# Reading a binding site on DprA

How do you hold on to a surface that is greasy in one place and bristling with positive charge in the next? That is the problem posed by this site on DprA, the DNA protecting protein, here from Bifidobacterium. Leucines, alanines and prolines offer flat, oily ground. Arginines crowd around them, with a few acids and histidines in between. A binder has to bury grease without stranding charge.

Our binder is a 78-residue helical miniprotein. All structures and outcomes here are computed: each verdict on binding comes from a predicted interface score, not a measurement.

The target: MSDMLLRAAESCDDMLARCLLTLCIDDADIMMAALLKGTAARDVLAALAMSMEDMPAAVRAEGMRTLERDLALGIARWGCTVRPRTRERFAQAVERWRARLASLPSEEPDALRAWLTADGAYTVLTPDDDAWPSGLADLDVRSDHAPPACLWVRGDVHALTACAEPVAIVGSRGMNDYGREVTSALAEAACLDGHTVVSGGAMGVDAAAHWAAVRAAGPSAGRTVAVFAGGLGHLGPSCNERLFAAIEQAGGALVSELCPDTPPLAHRFLLRNRLIAAMAASVVVTQARLRSGALNTARWANELNRRLYAVPGDVTVPSNAGCNMLIRDHRAILLADARAADECCHPSHAPSAAGPGEPKPAGGP

The starting binder: MFFFFFFFFLSYDEFRELIDRFEEQGSDMSDEARRMRRFMDGDYDWWDYWSDDQWDDFFYLYFILVHRFFRDFRDDFE

Predicted complex (target, then binder):
């Protein structure tokens, strides 16, 4: 088994290698991100295959030495060094990755490819693909971030790069009438102005943003992209199945960093939010309570230096208390007009510009 | 500040084991750990039925448990 896997790893392309490494790590993983920072995915997979327990002892030792060298290289590219405790934790991570690799349904590359792409129903993107969202590179800068190894896409992959100024619209699942009105108006305005609307496909604000983008019309109307916390074989919530189909039919895309059969888990929704923020030029929180998960996306927007807007709400009503807090703490710009897509989506109009009337270069982010 | 760092160093299975230890050892976080385990024991479709309150509680519990783990074991993440 592992000898056949080693031979497959030595001959596979980057796409298949990244898919298999994604299966091994099961979630976003900084140790894997470090390896991939300086080492090709097929070489990481080959070293991991060499380290499998059914390989000869000398081969296993060489596999581990290779992985440790690759880790040190990647960590050095962040300006850091490998400490003894990090080495111990890496060995434990590799053990978990080996266990997942040992449970593959096949050792045949063509069978694995067919399985991982659902017989070609999903497109897999790697960082070298033209359709790869350029904003994801910002997740590869710091040692405490992890970019996806690859992306699975259903729908039109070109929706991911159709717009230089995507807007992410996020918020509560329990959307009230105010949240609906602002979300729908903003998403419609952004889409009619040619901007891609990014969200997570969830109930409430996410769904309202997506529906408004799908229903928008015009020769230059933007698209919408939904980013999921599980593999594309486990799209949810089930009540949004019609929405997901409508996104595809409107030229949008459904995207995940996880293998198709990977189920959503609650913590994966938090990990997913970094992708929403990274794929956007601006992030707007339209409704969020003080403990809302949408505030996680807002924090990512701040960390990645994306423009962050929040919709103010009634100070006696908890539904927008998180938004009010972001504004009070100077972490978000108050969204004063629900149809202010021009302000959110065009950096020359952003409130942080130098004084009134100072021109900015056209079309810049 | 370091909370996103934990997501990438701690697998889901490792987090589940940590939750079990908090509860077994009678930690001052044992009630929070017990509440988190109820969230983690759901199936694929349980996200469809969660209210905003349940999602907000999950996020809060995840945040404080990860933060407590990081504070208690920060030397492990150098």
């Amino acid at each position: 088994m592992s000898d056949m896997l080693l031979r497959a790893a030595e001959s596979c392309d980057d796409m298949l290698a990244r898919c298999l490494l994604t299966l091994c790590i099961d979630d976003a993983d900084i140790m894997m991100a470090a390896l991939l920072k300086g080492t090709a995915a097929r070489d990481v997979l080959a070293a991991l295959a060499m380290s499998m327990e059914d390989m000869p002892a000398a081969v296993r030792a060489e596999g581990m030495r290779t992985l440790e060298r690759d880790l040190a290289l990647g960590i050095a590219r962040w300006g850091c060094t490998v400490r003894p405790r990090t080495r111990e934790r890496f060995a434990q991570a590799v053990e978990r990755w080996r266990a997942r690799l040992a449970s593959l349904p096949s050792e045949e590359p063509d069978a694995l490819r067919a399985w991982l792409t659902a017989d070609g129903a999903y497109t897999v993107l790697t960082p070298d693909d033209d359709a790869w969202p350029s904003g994801l590179a910002d997740l590869d800068v710091r040692s405490d971030h992890a970019p996806p190894a690859c992306l699975w896409v259903r729908g039109d992959v070109h929706a991911l790069t159709a717009c230089a100024e995507p807007v992410a619209i996020v918020g509560s699942r329990g959307m009230n009438d105010y949240g609906r009105e602002v979300t729908s108006a903003l998403a419609e305005a952004a889409c009619l102005d040619g901007h891609t609307v990014v969200s997570g496909g969830a109930m409430g604000v996410d769904a309202a943003a997506h529906w408004a983008a799908v229903r928008a019309a015009g020769p230059s109307a933007g698209r919408t992209v939904a980013v999921f916390a599980g593999g594309l074989g486990h799209l949810g919530p089930s009540c949004n199945e019609r929405l997901f189909a409508a996104i595809e039919q409107a030229g949008g895309a459904l995207v995940s960093e996880l293998c198709p059969d990977t189920p959503p888990l609650a913590h994966r929704f938090l990990l997913r939010n970094r992708l929403i923020a990274a794929m956007a030029a601006s992030v707007v929180v339209t409704q969020a309570r003080l403990r809302s998960g949408a505030l996680n996306t807002a924090r990512w927007a701040n960390e990645l230096n994306r423009r962050l807007y929040a919709v103010p709400g009634d100070v006696t009503v908890p539904s927008n208390a998180g938004c009010n807090m972001l504004i009070r703490d100077h972490r978000a710009i108050l969204l004063a007009d629900a149809r202010a897509a021009d302000e959110c989506c065009h950096p020359s109009h952003a409130p942080s510009a130098a004084g009134p009337g100072e021109p900015k270069p056209a079309g810049g982010p | 500040m370091f909370f996103f760092f934990f997501f990438f160093f701690l697998s889901y299975d490792e987090f589940r084991e940590l939750i079990d230890r908090f509860e077994e050892q009678g930690s001052d976080m044992s009630d929070e750990a017990r509440r988190m385990r109820r969230f983690m024991d759901g199936d694929y479709d349980w996200w469809d039925y969660w209210s905003d309150d349940q999602w907000d509680d999950f996020f809060y519990l995840y945040f404080i448990l990860v933060h407590r783990f990081f504070r208690d074991f920060r030397d492990d993440f150098e």

In each round, changes are made to the working design, and the result replaces it only if it ranks better.

## The proline loop and the edge of helix 2

We begin with three changes: Y12→E, Y44→A and D48→Y. On helix 2, Y12 lies against the target's L265 and H267. On helix 4, Y44 covers H234 and P263, while D48 touches P237 and hydrogen-bonds to S238. The result is level with the start, by the score, so the start remains the working design. E12 gains a salt bridge with R268 but sits near the acid D26. A44 keeps only P264, while Y48 spreads over L235, P237, P264 and F269. Perhaps these gains and losses cancel.

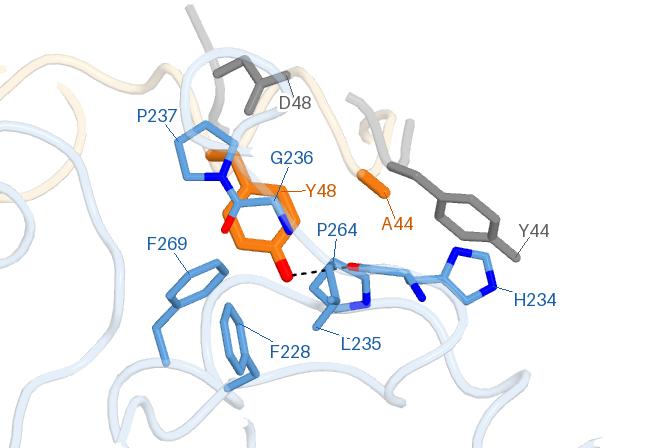
Changes D48→Y and Y44→A, with the old side chains gray, the new ones orange and the target's residues, including H234, P237, P264 and F269, blue. These views use one predicted model apiece and draw its polar contacts as dashes; the text follows the consensus of the predictions, so the two can differ.

The next round takes S11→W, Y44→Q and D56→Q. S11, in a loop, only grazes the target's R96. Y44 is again the residue over H234 and P263. D56, on helix 5, forms a salt bridge with R289 and lies against R291. This version ranks worse and is dropped. The model gives no trustworthy placement for the new side chains. Losing a negative charge that faces two arginines may contribute, but the three changes can't be separated.

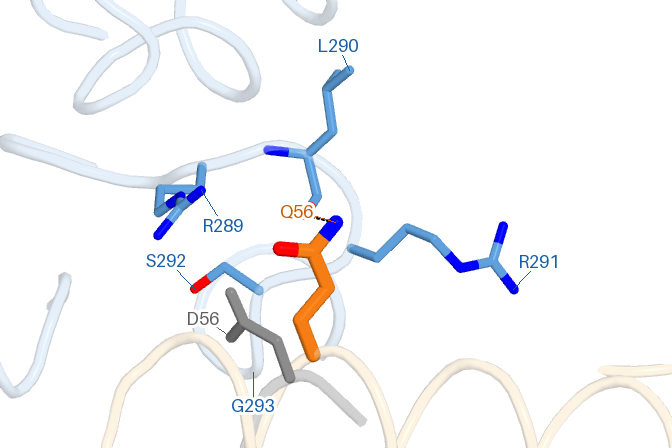
Change D56→Q, with the target's R289 and R291 among the residues drawn.

Now F9→Y, Y12→T and F77→Y. F9 touches the target's I30, and its backbone bonds to R89. Y12 is on L265 and H267, and F77, near the end of helix 5, lies on R89. Predicted affinity is far higher, and all three changes enter the working design. Y9 now rests on A146, L271 and R274. T12 is small and polar, and it hydrogen-bonds with D27, H267 and R268. Y77 makes only light contact with R83 and R89. A likely reason is that T12 suits this polar corner better than a bulky ring, though the round doesn't isolate it.

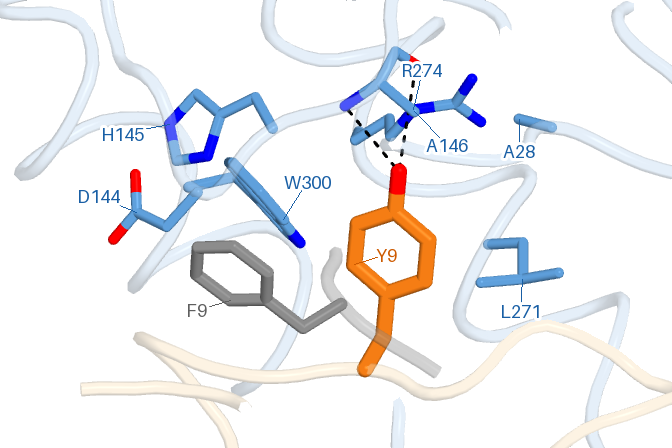
Change F9→Y, the old binder laid onto the new pose, with the target's A146, L271 and R274 among the residues drawn.

## Helix 1 and the far end of helix 5

Next come F7→Y, R74→L and Y77→L. F7, on helix 1, lies against the target's E303. R74 has no steady contact, and Y77 touches R83 and R89 lightly. The trio is less likely to bind, by the model, and is set aside. Y7 moves to R299, L77 finds P84, and the binder's E78 loses a backbone bond to R83. Contacts are traded as much as lost, so they don't clearly explain the drop.

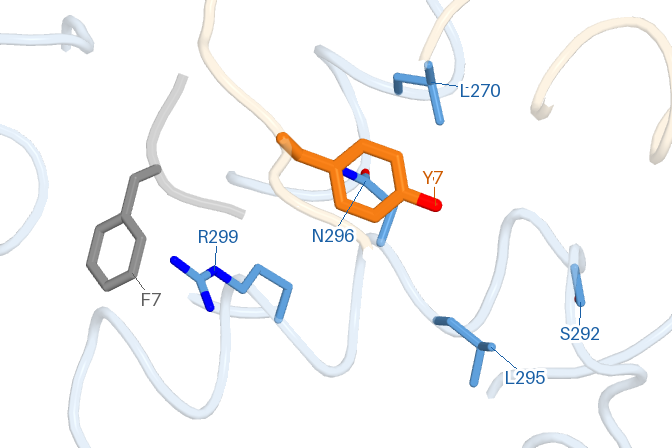
Change F7→Y, the old binder laid onto the new pose, with the target's R299 and N296 among the residues drawn.

Consider Y9→M, S11→K and W55→D. Y9 covers A146, L271 and R274 on the target. S11 skims D27 and A28. W55, in helix 5, lies across R173, A266 and F269. The outcome is far inferior by the score, and the working design stands. No new contacts can be read with confidence. One plausible cause is that D55 puts a charge where a broad aromatic ring had covered greasy A266 and F269, but the other two changes share the blame.

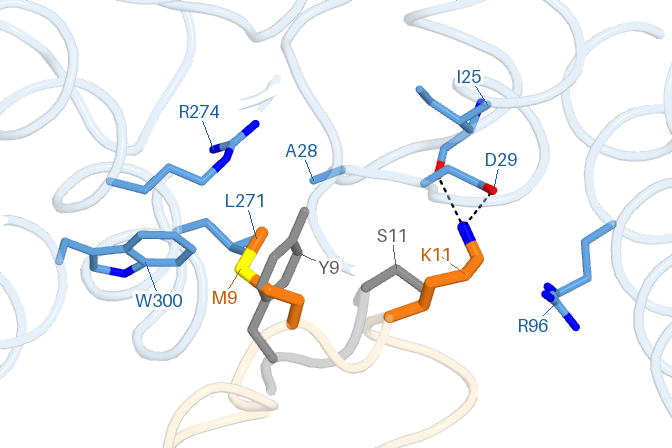
Changes Y9→M and S11→K, with the target's A28, R96, L271 and R274 among the residues drawn.

Then G42→D, D53→E and D76→P. G42 is a loop residue without steady contact. D53 and D76, both on helix 5, form salt bridges with the target's R289 and R85. Predicted affinity hardly moves, and nothing is carried forward. E53 merely brushes R289, D42 brushes P263 and L265, and P76 touches nothing. The complex seems to tolerate weakening these two charge pairs together, at least in the model.

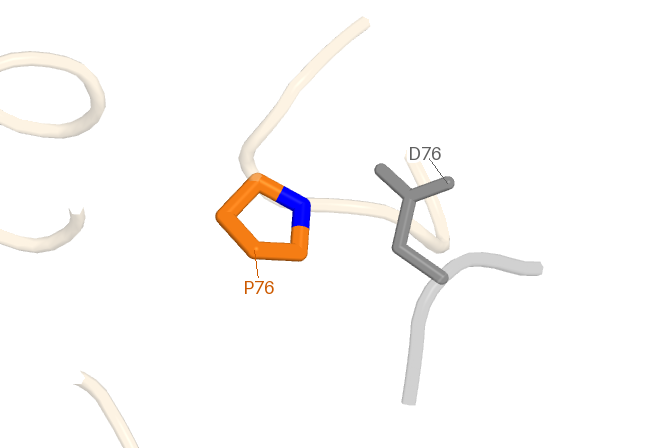
Change D76→P, the old binder laid onto the new pose, with no target residue close enough to be drawn.

## The polar corner at D27 and its arginine neighbors

One change stands alone here: T12→E. T12 hydrogen-bonds with the target's D27, H267 and R268, and rests on H267. The single swap ranks far worse, so T12 stays. E12 does form a salt bridge with R268, but it loses the hydrogen bonds and brings its negative charge close to D26. Repulsion between the two acids probably costs more than the new salt bridge returns.

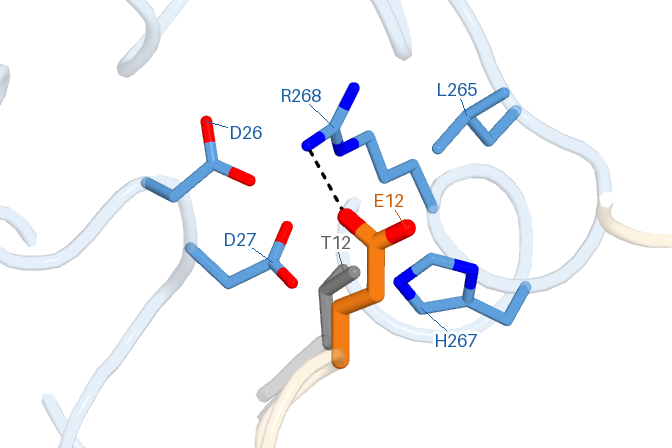
Change T12→E, with the target's D26, D27, H267 and R268 among the residues drawn.

Back to helix 1 for F6→L and F7→H, joined by S11→H in the loop. F6 grazes the target's R299, F7 lies on E303, and S11 skims D27 and A28. By the model, this variant is far less likely to bind, and it is discarded. Yet the new residues do find partners: L6 lies on R299, H7 bonds to E303, and H11 bonds to the backbone of I25. Meanwhile T12 loses its bond to R268, and D13 its salt bridge with R100. That disturbance next door may matter more than the local gains.

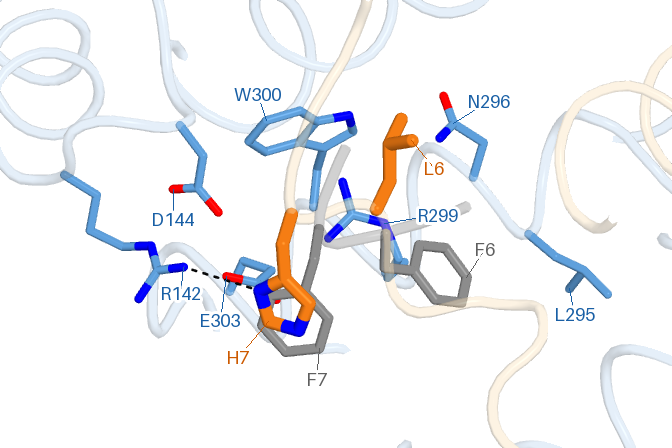
Changes F7→H and F6→L, with the target's R299 and E303 among the residues drawn.

What about D13→N, R16→D and D75→G? D13, on helix 2, pairs with the target's R96 and R100, despite having D26 nearby. R16 grazes L265, and D75 grazes R83. The verdict is far worse, and the working design is unchanged. N13 still lies on R96 but has no charge to offer, while D16 and G75 make no steady contact. Losing the charge pairing at D13 is a reasonable suspect.

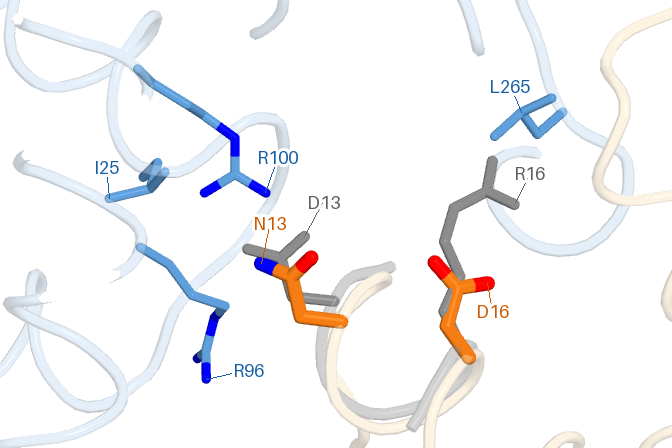
Changes D13→N and R16→D, with the target's R96, R100 and L265 among the residues drawn.

## The middle of helix 5 and the arginine pair

M40→Y, F59→Y and D75→Y come together. M40, on helix 3, lies on the target's H267. F59, mid-helix 5, covers L270, S292 and G293, and D75 brushes R83. The score barely separates this version from the working design, which is kept. Y40 adds L265 and a hydrogen bond to H267, Y59 holds the same contacts as F59, and Y75 holds none. An aromatic ring at 59 seems to do the job with or without its hydroxyl.

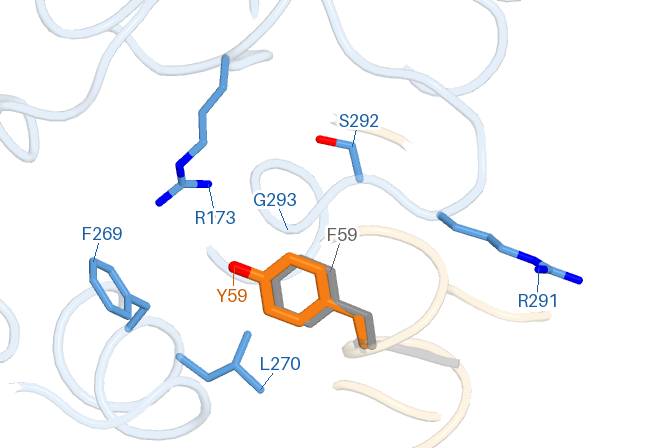
Change F59→Y, with the target's L270, S292 and G293 among the residues drawn.

The same region is tested with D13→E, F59→I and E78→D. D13 still pairs with R96 and R100, F59 still covers L270, S292 and G293, and E78 bonds through its backbone to R83. This combination ranks worse and goes no further. E13 keeps its charge but shows no salt bridge with either arginine. I59 no longer reaches S292, and D78 keeps the backbone bond. The longer acid or the loss of the ring could be responsible.

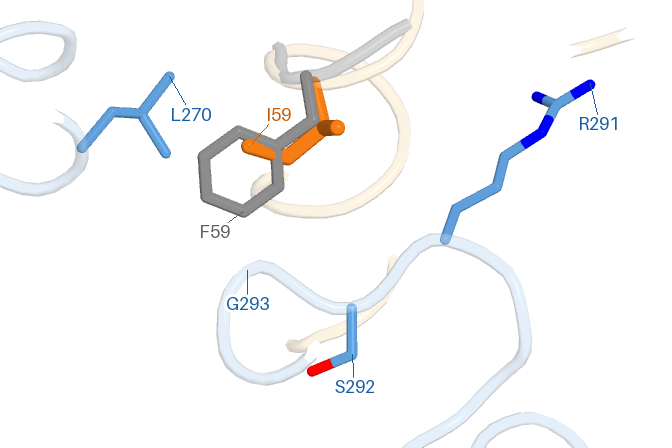
Change F59→I, with the target's L270, S292 and G293 among the residues drawn.

R16→K is tried by itself. R16 only grazes the target's L265. Predicted affinity is essentially unchanged, so R16 remains. K16 makes no steady contact. With the positive charge kept and so little contact to lose, a flat result is unsurprising.

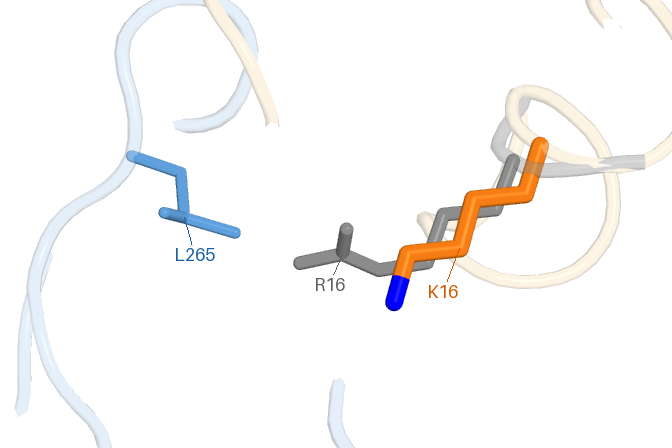
Change R16→K, with the target's L265 drawn.

Another single change is D13→K, replacing the acid that pairs with R96 and R100. It is far inferior by the score, and D13 is retained. K13 still lies on R96, but a positive charge now faces two others. Repulsion is the natural inference, and here no companion change clouds it.

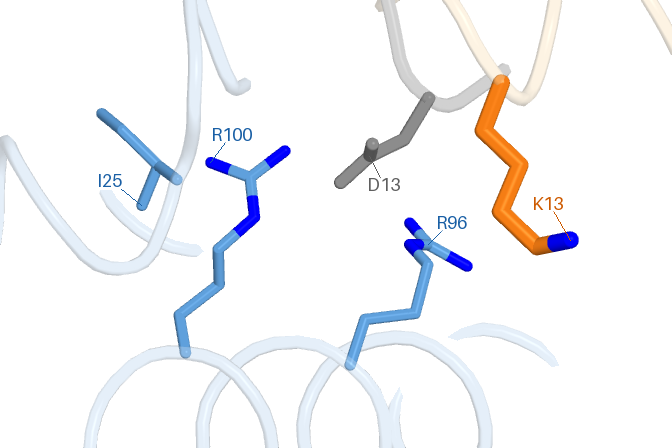
Change D13→K, with the target's I25, R96 and R100 drawn.

## Around H267 and back to the proline loop

F15→L, on helix 2, is also made alone. F15 has only slight contact with the target's H267. The variant ranks better, and L15 joins the working design. L15 rests more fully on H267, even though R16 now sits near the like-charged R100. The smaller greasy side chain may simply fit this spot better.

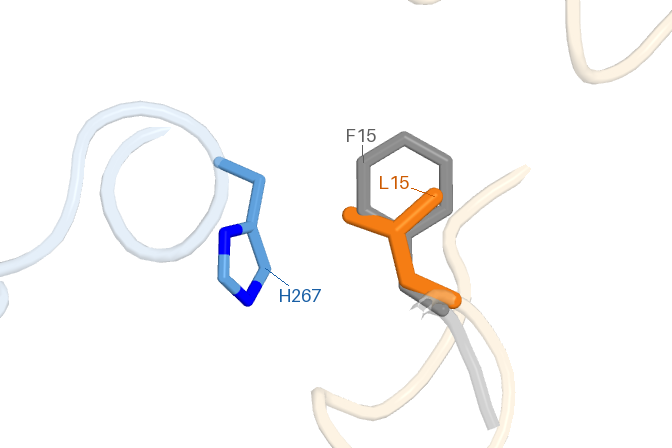
Change F15→L, with the target's H267 drawn.

Finally, W47→L, D48→Y and F63→R. On helix 4, W47 covers P237, P264 and F269, while D48 touches P237 and bonds to S238. F63, on helix 5, has no steady contact. The trio is more likely to bind, by the model, and all three changes are adopted. The pose shifts: L47 settles on L265 and A266, and Y48 covers L235, P237, P264 and F269 and bonds to the backbone of H234. The unchanged Y49 gains M203 and P237. Wider aromatic cover of the proline loop may help, but the credit is shared.

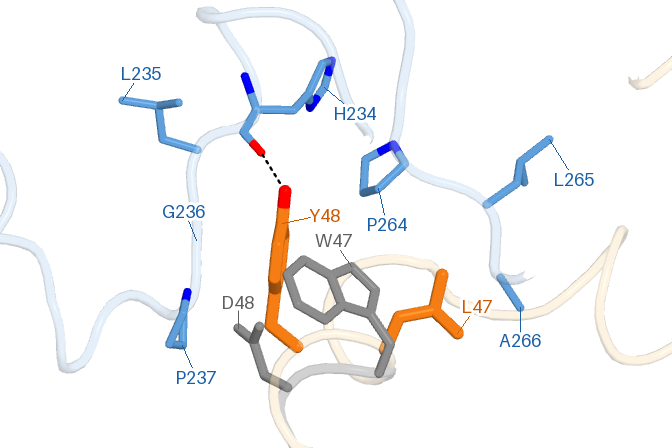
Changes D48→Y and W47→L, with the target's H234, P237, P264, L265 and A266 among the residues drawn.

This is the best design overall, and it ranks far better than the start: MFFFFFFFYLSTDELRELIDRFEEQGSDMSDEARRMRRFMDGDYDWLYYWSDDQWDDFFYLYRILVHRFFRDFRDDYE

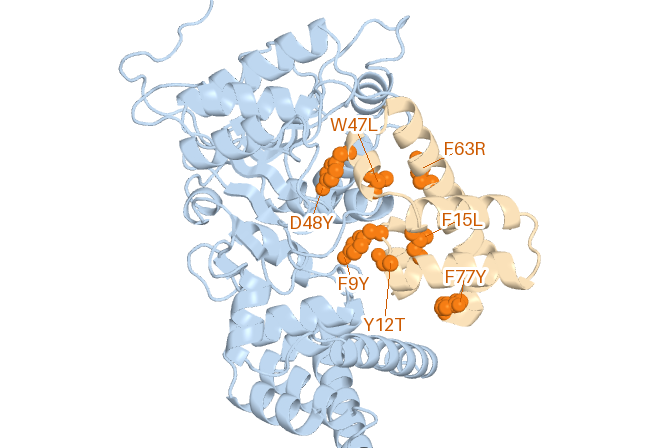
The whole final complex, target pale blue and binder pale orange, with the side chains that differ from the start as orange spheres.

## What this target wants from a binder

The predictions favor an acid at 13, and specifically aspartate, facing the target's R96 and R100. Lysine alone is far worse there, and asparagine and glutamate both appear in losing combinations. At 12 they favor small, polar threonine beside D27 and H267. Glutamate, so close to D26, is best avoided there.

Grease belongs at 15, where leucine beats phenylalanine against H267. An aromatic ring looks sensible at 59, over L270, and at 55, over A266 and F269, though the evidence for both comes from grouped changes. So does the support for tyrosines at 9 and 48, and for leucine at 47.

Not every charge pair earns its keep: weakening those at 53 and 76 together costs little. Position 16 accepts arginine or lysine equally. The broad lesson is to match the arginines with well-placed acids, keep acids away from D26, and lay greasy or aromatic side chains over the oily ground between.